The target is an MBL fold metallo-hydrolase from a Dehalococcoidia bacterium.

Target sequence: MGSGIKLEVLNPPEGLFEETSHDVDNNGVVLRLTWGKVSFLFTADIREEAEFELIRQRANLKSTVLKVAHHGSETSTSQQFLAAVAPEVAVISVGADNTFGHPGPEVVERLIDRLGKGNVYRTDEDGTIEFITDGESLWVRTGS

Starting nanobody, numbered sequentially along the chain: EVQLVESGGGLVQAGGSLRLSCVASGIKYIIFKMAWYRQPPGNERDWVATIKRGKPTYADSVKGRFTVSRDNAKNTLYLQMNSLEPEDTATYYCWDPFLKIWGQGTLVTVSS

Computed backbone of the complex, before any changes:
């Protein structure tokens, strides 16, 4: 019964995604980092296929902070996944040279609808996003 | 820098009410764990109330009269003080126990 930091590997599944057009994306490593009552879900570039499999497997998805998959691509961050994660805050890592129109406007709208605009952070708008926690409280700082 | 700034103190007659505010700047609270303390004149600083993940707890001397709440959008912690007594006279402080920061305090004086 550890009181320290816990790291869970939730993806890829034992029987790896195969024969999809996006196997590399869907076999990305999904990590859930927990300290006390605060948890972070890192979703790499997974797409809806991996999201639905995680839900089907009843993976331990509920997390405080969601790092949004695939830079906020419209192929990721389904309503069902977002409901299962039930985050309090979301972060989208977005590069300055937006090669695919990321983040997708429907994903951003979905996040804002669930979380409120003040709890959706984007690196292209907010700069560096720093989370600070003691395992019970959670703070965020943004900027340079 | 991170700062906590209290306001809302003042002079009030016994039986009256005041609402104190603690506004945080330099950091945004997503999940609050903060406390209110008070220091009566010439005495030590005493715990008043704590809020932890939306669940408040109170010192016995203020239960039923004081209420802690928060407004995440305003980055603010509140202390609603009702049925004030002269013994409630003190400088009131908000405190973040992890960041180890106090506010500057706000003086509440309850006259009989």
């Amino acid at each position: 019964m550890g009181s320290g930091i816990k790291l869970e590997v939730l993806n890829p599944p034992e029987g790896l995604f195969e024969e999809t057009s996006h196997d590399v994306d869907n076999n990305g490593v999904v990590l859930r980092l927990t300290w006390g009552k605060v948890s972070f879900l890192f979703t790499a570039d997974i797409r809806e296929e991996a999201e639905f499999e995680l839900i089907r497997q009843r993976a331990n998805l509920k997390s405080t902070v969601l790092k949004v998959a695939h830079h906020g691509s419209e192929t990721s961050t389904s309503q069902q996944f977002l409901a299962a994660v039930a985050p309090e805050v979301a972060v989208i890592s977005v590069g300055a040279d937006n090669t695919f129109g990321h983040p997708g406007p429907e994903v951003v709208e979905r996040l804002i609808d669930r979380l409120g605009k003040g709890n959706v952070y984007r690196t292209d708008e907010d700069g560096t996003i720093e989370f600070i926690t003691d395992g019970e409280s959670l703070w965020v700082r943004t900027g340079s | 820098e991170v700062q906590l700034v209290e306001s809302g103190g003042g002079l009030v007659q016994a039986g009256g009410s005041l609402r104190l505010s603690c506004v945080a700047s330099g950091i945004k609270y997503i999940i609050f764990k903060m406390a209110w303390y008070r220091q009566p004149p010439g005495n030590e600083r005493d715990w008043v109330a704590t809020i932890k993940r939306g669940k408040p707890t109170y010192a016995d001397s203020v239960k039923g009269r004081f209420t802690v709440s928060r407004d995440n959008a305003k980055n603010t912690l509140y202390l609603q003080m009702n049925s004030l007594e002269p013994e409630d006279t003190a400088t009131y402080y908000c405190w973040d126990p992890f960041l180890k920061i106090w506010g500057q305090g706000t003086l509440v004086t309850v006259s009989s």

Every structure here, and every gain, loss or neutral effect, is a computational estimate rather than a measurement.

## Candidate 1

With Ile27→Asn/Tyr29→Phe/Phe98→Leu, the nanobody is less likely to bind, by the model. All three original side chains, two in CDR1 and one in CDR3, rest against the target's Trp139, and Tyr29 also hydrogen-bonds to it. Disturbing this cluster may be the cost, but the new complex is too uncertain to show which edit matters.

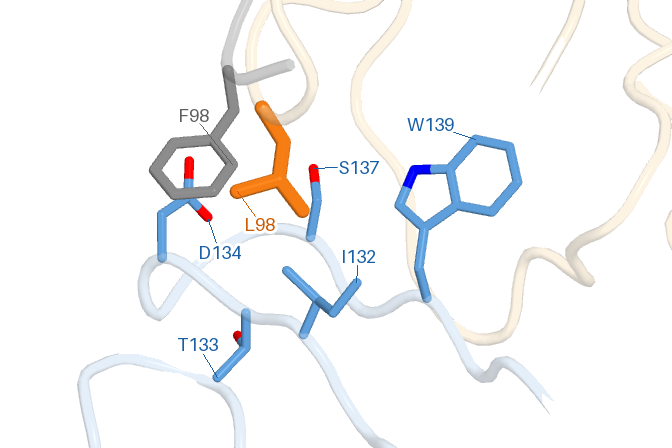
Phe98→Leu near the target's Asp134 and Trp139, with the old side chain gray, the new one orange and target residues blue. Each close-up shows one of several predicted models, with close polar atoms joined by dashes; some don't hold up in repeat predictions, and the text doesn't count them.

## Candidate 2

Lys33→Ile/Lys52→Tyr/Arg53→Asp makes the modelled interface deteriorate sharply. In the starting design, both lysines form salt bridges with the target's Glu136, and Arg53 hydrogen-bonds to the backbone of target Lys37. No reliable arrangement emerges afterward. Trading three positive charges for one negative charge plausibly suits this acidic spot poorly.

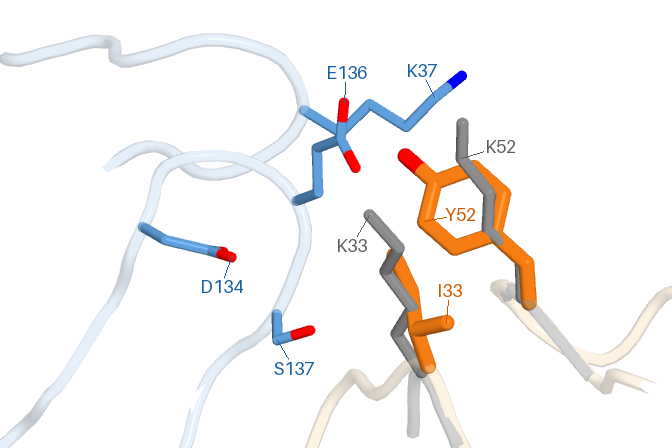
Lys52→Tyr and Lys33→Ile beside the target's Lys37, Glu136 and Ser137.

## Candidate 3

Lys28→Gln, in CDR1, leaves predicted binding about the same. Both residues lie against the target's Val140 and hydrogen-bond to it backbone to backbone, a link that needs no particular side-chain charge. The starting design remains the best design so far.

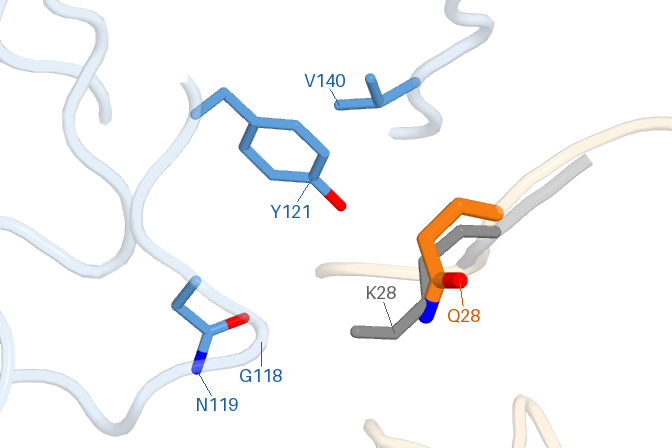
Lys28→Gln near the target's Gly118 and Val140.

## Candidate 4

The modelled interface holds steady with Ile30→Leu, which is not kept. Leucine preserves this CDR1 position's backbone bond to target Leu138 and its packing on Leu138 and Val140. It also reaches the target's Phe131, without evident benefit.

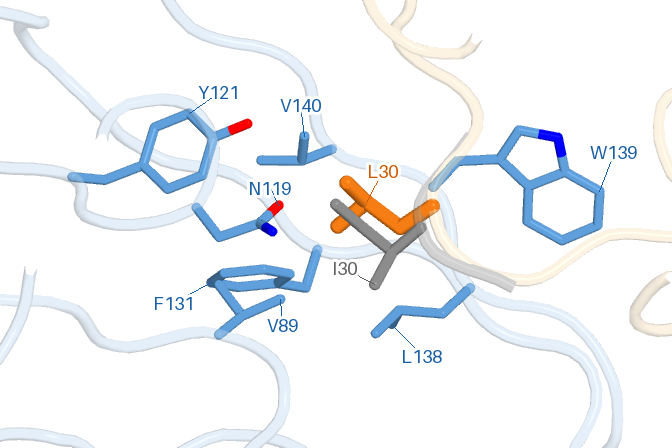
Ile30→Leu among the target's Phe131, Leu138 and Val140.

## Candidate 5

Phe32→Ala/Lys33→Asn/Phe98→Leu improves the modelled interface, giving a new best design so far. The binder's Phe32 only grazed target Ser137, and alanine makes no lasting contact. Asn33 gives up the salt bridge to target Glu136, while Leu98 meets the target's Asp134 and Trp139 as phenylalanine did. The contacts do not explain the gain, but they show that this salt bridge is dispensable here.

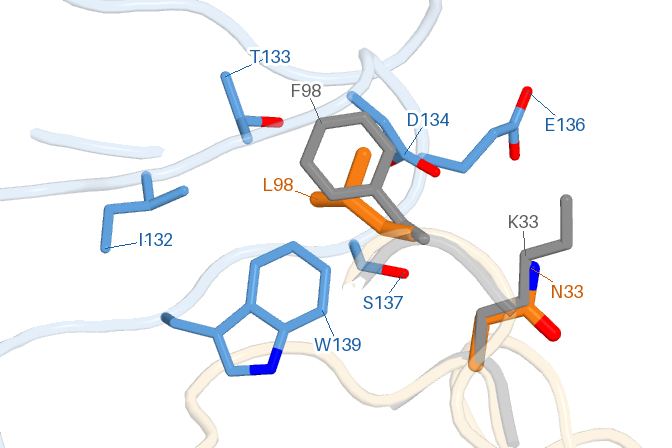
Phe98→Leu and Lys33→Asn near the target's Asp134, Glu136, Ser137 and Trp139.

## Candidate 6

By the model, Gly26→Ser/Ile30→Thr/Leu99→Lys is far less likely to bind. Gly26 only skims the target's Arg141, but Ile30 covers target Leu138 and Val140, and Leu99 in CDR3 leans on target Trp139. The candidate cannot be placed with confidence, perhaps because two hydrophobic contacts are handed to more polar side chains at once.

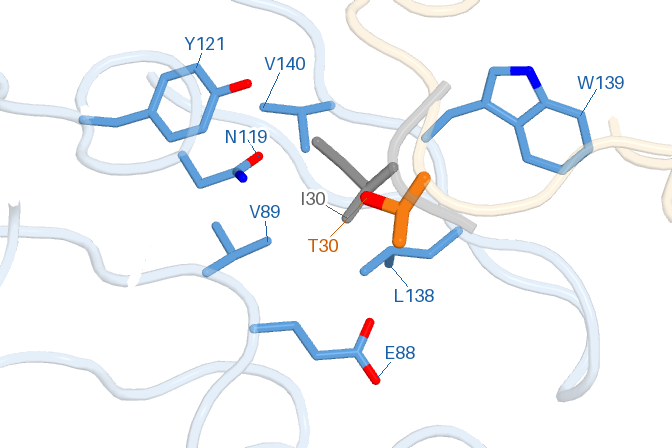
Ile30→Thr beside the target's Val89, Leu138 and Val140.

## Candidate 7

Gly54→Asp makes no appreciable difference to the modelled interface and is set aside. Neither residue at this CDR2 position touches the target consistently. The neighboring Arg53 stops packing on target Lys37, at no apparent cost.

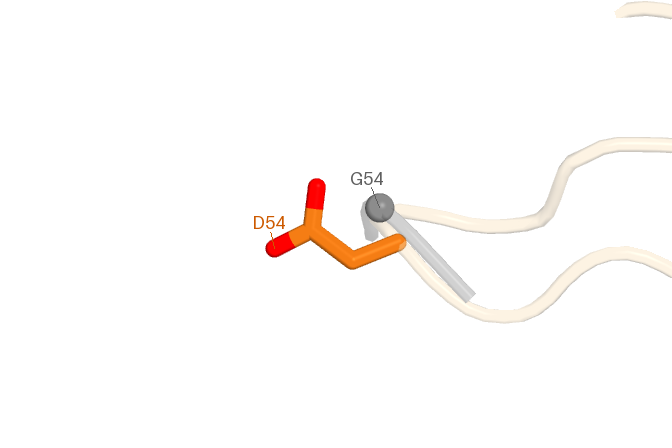
Gly54→Asp, with no target residue close enough to be drawn.

## Candidate 8

The modelled interface deteriorates badly with Ile27→Thr/Tyr29→Ser/Leu98→Phe. All three replaced residues contact the target's Trp139, and the result has no dependable placement. Small hydroxyl-bearing side chains at 27 and 29 probably cover the indole ring poorly, though the returning Phe98 may share the blame.

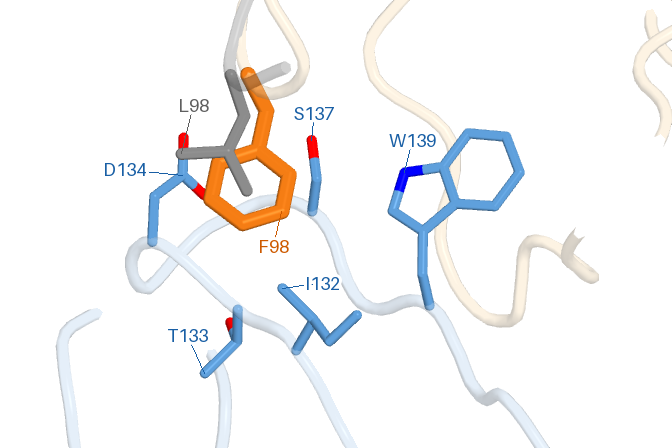
Leu98→Phe near the target's Asp134 and Trp139.

## Candidate 9

Lys28→Val/Ile30→Gln/Leu98→Met leaves the nanobody much less likely to bind, by the model. Val28 keeps its backbone bond to target Val140 but loses the packing there, along with lysine's hydrogen bond to the backbone of target Gly118. Gln30 adds contact with the target's Val89 and a hydrogen bond to Tyr121, and Met98 adds target Thr133. These additions do not rescue the design, and no single edit can be blamed.

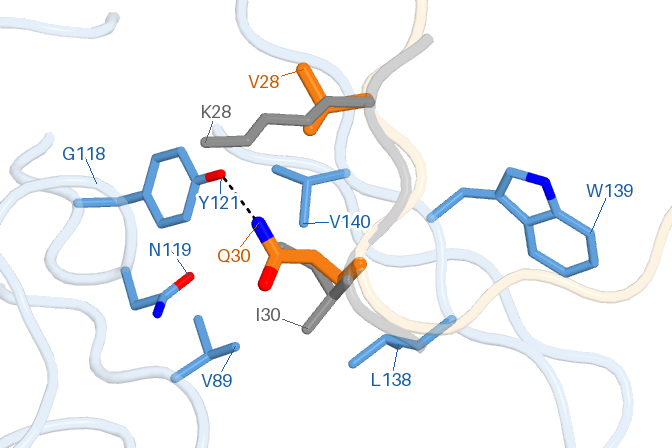
Ile30→Gln and Lys28→Val near the target's Gly118, Tyr121 and Val140.

## Candidate 10

Tyr29→Met is more likely to bind, by the model, and joins the best design so far. Methionine packs on the target's Trp139, as tyrosine did. The binder's Ala24 and Met34 now reach that tryptophan too, and Leu98 gains target Ile132. A slimmer, flexible side chain seems to let the surrounding residues close around the ring.

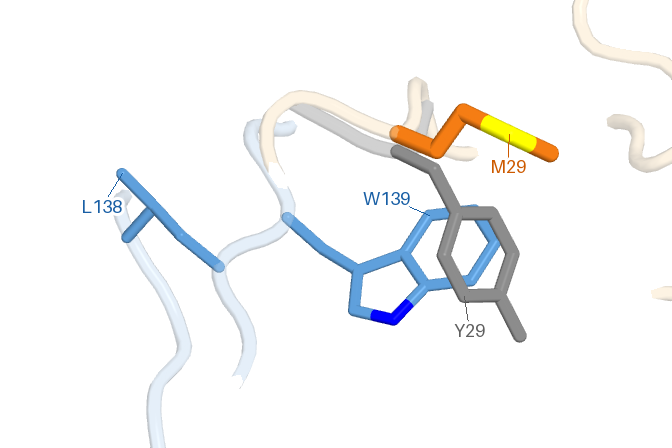
Tyr29→Met beside the target's Leu138 and Trp139.

## Candidate 11

A large deterioration of the modelled interface follows Lys28→Val/Asn33→Leu/Leu98→Ala. Val28 again cannot hydrogen-bond to target Gly118, and Leu33 shifts from the target's Ser137 to Glu136, setting a greasy group beside a charge. Ala98 retains target Asp134 but loses Ile132 and Thr133. Any of these could contribute.

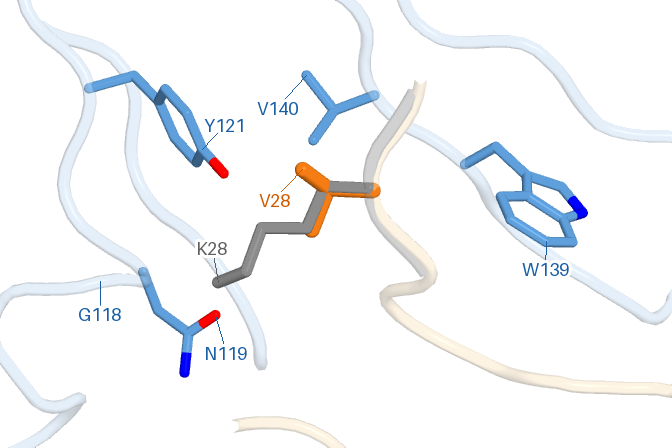
Lys28→Val near the target's Gly118 and Val140.

## Candidate 12

With Ile30→Lys/Gly54→Asp/Thr57→Asp, the modelled interface improves, and all three edits are carried forward. Lys30 keeps isoleucine's contacts with the target's Leu138 and Val140, adds packing on Val89 and Tyr121, and hydrogen-bonds to Asn119, Tyr121 and the Gly118 backbone. Lysine suits such a site because its hydrocarbon stem can cross a nonpolar floor while its amine reaches a polar rim.

Neither new aspartate in CDR2 has a steady target contact, but the binder's Arg53 leaves target Lys37, a like charge, for a salt bridge with Glu88. Lys30 is a plausible source of the gain, though it is not tested alone.

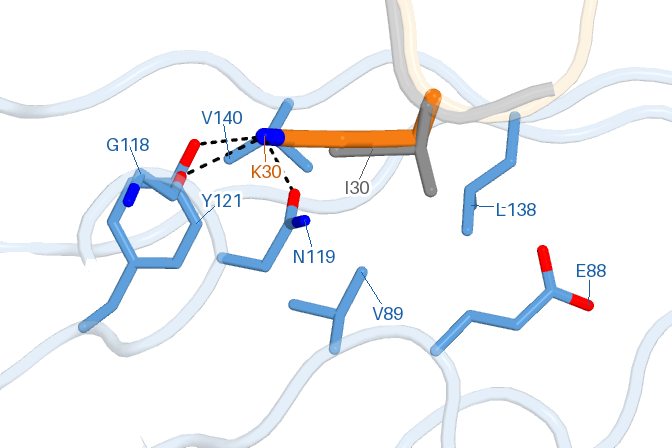
Ile30→Lys among the target's Val89, Gly118, Asn119, Tyr121 and Leu138.

## Candidate 13

The model finds Lys30→Arg/Ile31→Phe/Leu98→Phe far less likely to bind. The edits enlarge Lys30, with its hydrogen-bond network, Ile31, which sits on the target's Ser137 and Leu138, and Leu98, beside target Ile132. Crowding is a possible cause, but the predicted complex is too doubtful to confirm it.

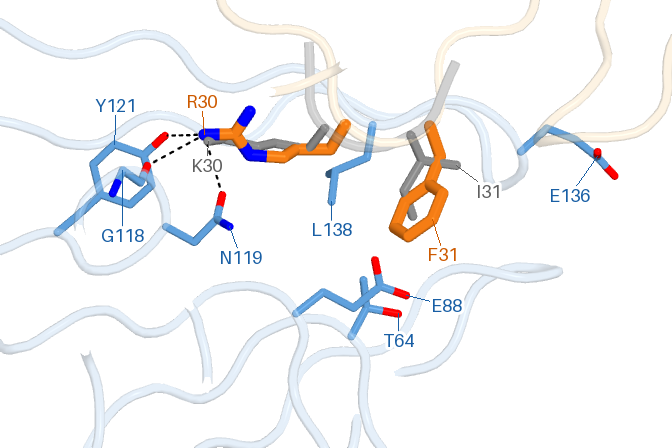
Lys30→Arg and Ile31→Phe near the target's Glu88, Tyr121 and Leu138.

## Candidate 14

Ile31→Asn alone makes the modelled interface deteriorate steeply. The backbone bond to target Leu138 survives, but side-chain packing on Ser137 and Leu138 disappears. New hydrogen bonds from the binder's Asn33 to the target's Glu136 and Ser137 do not compensate. This CDR1 position appears to need a hydrophobic side chain as well as its backbone pairing.

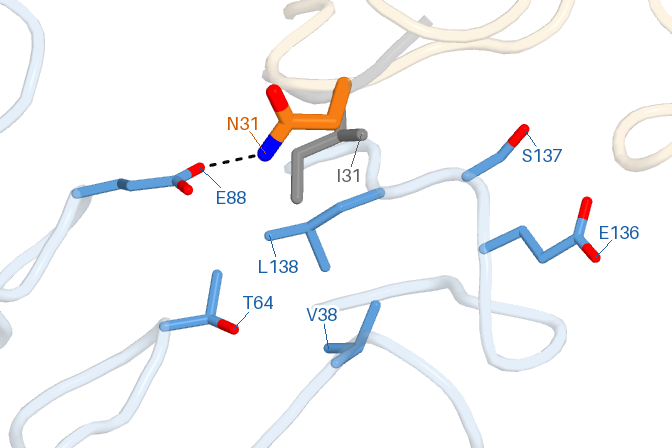
Ile31→Asn beside the target's Ser137 and Leu138.

## Candidate 15

Under Lys30→Arg/Ala32→Ser/Asp96→Glu, the predicted likelihood of binding falls greatly. Arg30 reproduces lysine's hydrogen bonds but no longer packs on the target's Tyr121 or Val140. Ser32 merely brushes the target, and Glu96 in CDR3 keeps aspartate's hydrogen bond and packing with target Trp139. The lost packing may matter, but these modest changes do not clearly explain so large a drop.

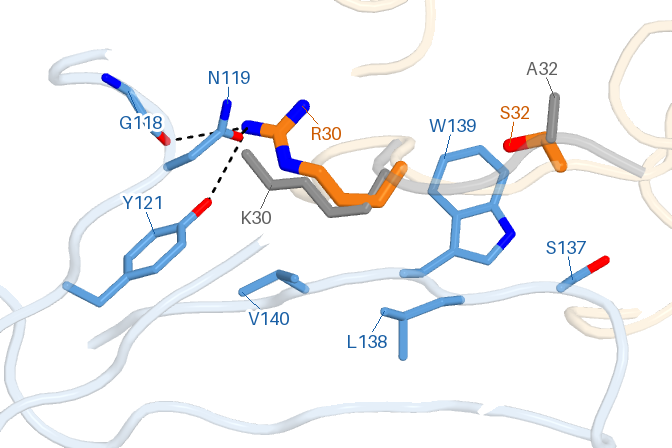
Lys30→Arg and Ala32→Ser near the target's Tyr121, Ser137 and Val140.

## Candidate 16

Lys30→Ile/Ile31→Phe/Leu98→Phe is less likely to bind, by the model. Ile30 cannot make lysine's hydrogen bonds to the target's Gly118, Asn119 and Tyr121. Phe31 leaves target Ser137 for Thr64 and Glu88, and Phe98 adds target Trp139. Meanwhile, the binder's Arg53 loses its salt bridge to Glu88, and its Asp96 loses the hydrogen bond to Trp139. The added hydrophobic contact apparently cannot replace these polar links.

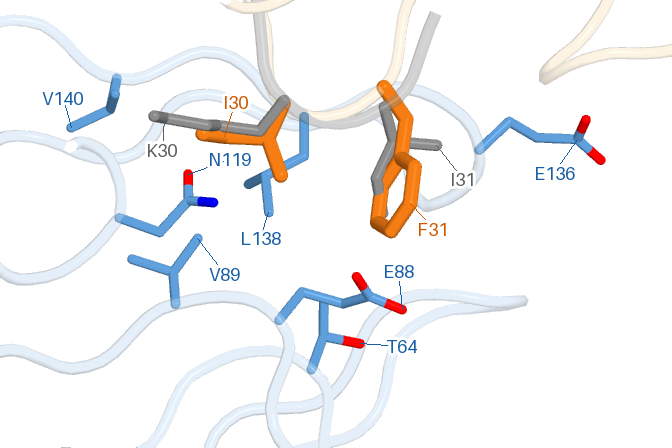
Lys30→Ile and Ile31→Phe near the target's Thr64, Glu88, Asn119 and Leu138.

## Candidate 17

Gly26→Ala/Lys30→Gln/Asn33→Asp brings a severe deterioration of the modelled interface. Ala26, like glycine, hardly meets the target. Gln30 keeps the hydrogen bond to target Asn119 but loses those to Gly118 and Tyr121, plus packing on Tyr121 and Val140. Asp33 places a negative charge near the target's Glu136. The thinner network and the repulsion may both contribute.

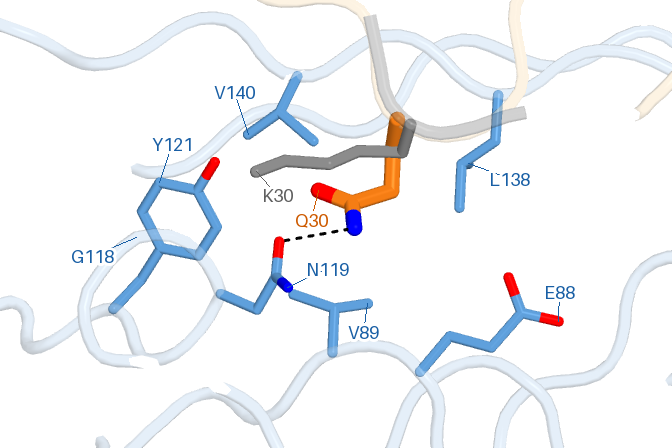
Lys30→Gln near the target's Gly118, Asn119 and Tyr121.

## Candidate 18

With Leu98→Phe alone, the nanobody is less likely to bind, by the model. Phenylalanine retains the target's Ile132, Thr133 and Asp134 and adds Trp139, so lost contacts are not the explanation. The rigid ring may simply fit less comfortably. This suggests that Leu98 contributed to candidate 5's gain, and the leucine stays.

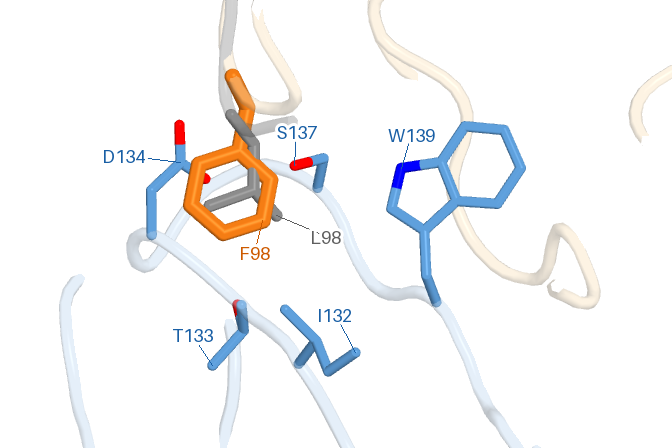
Leu98→Phe beside the target's Ile132, Thr133, Asp134 and Trp139.

## The final design

The best design overall is candidate 12, carrying Tyr29→Met/Ile30→Lys/Phe32→Ala/Lys33→Asn/Gly54→Asp/Thr57→Asp/Phe98→Leu. By the model, it is far more likely to bind than the starting nanobody, and its interface is predicted with confidence.

Final sequence: EVQLVESGGGLVQAGGSLRLSCVASGIKMKIANMAWYRQPPGNERDWVATIKRDKPDYADSVKGRFTVSRDNAKNTLYLQMNSLEPEDTATYYCWDPLLKIWGQGTLVTVSS

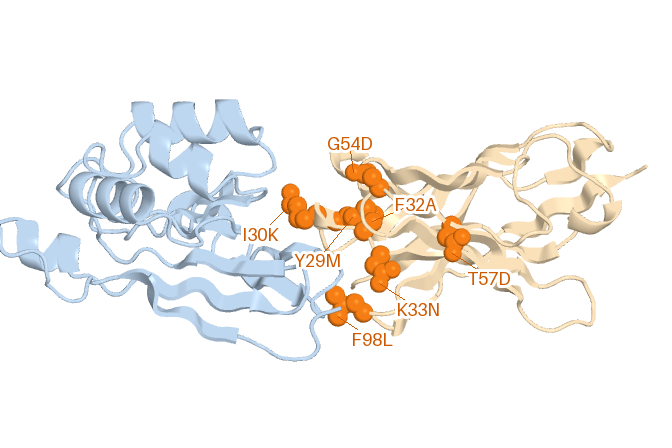
The whole final complex, with the target pale blue, the binder pale orange and side chains that differ from the start as orange spheres.

## What this target wants

The predictions favor a binder that pairs its CDR1 backbone, through positions 28, 30 and 31, with the target strand at Leu138 and Val140. They also favor enclosing the target's Trp139, here with the binder's Ala24, Ile27, Met29, Met34 and Leu99, plus a hydrogen bond from Asp96.

Single edits give the clearest preferences in the binder: flexible methionine over tyrosine at 29, hydrophobic isoleucine over asparagine at 31, and leucine over phenylalanine at 98. Combined edits point to lysine at 30, spanning the target's Val89 and Leu138 to reach Gly118, Asn119 and Tyr121, and to neutral asparagine at 33. Arg53 supplies a salt bridge to target Glu88.

The predictions argue against polar replacements for the hydrophobic residues around target Trp139 and Leu138. More tentatively, since these come only with other edits, they disfavor valine at binder position 28, arginine or glutamine at 30, phenylalanine at 31, and a negative charge facing the target's Glu136.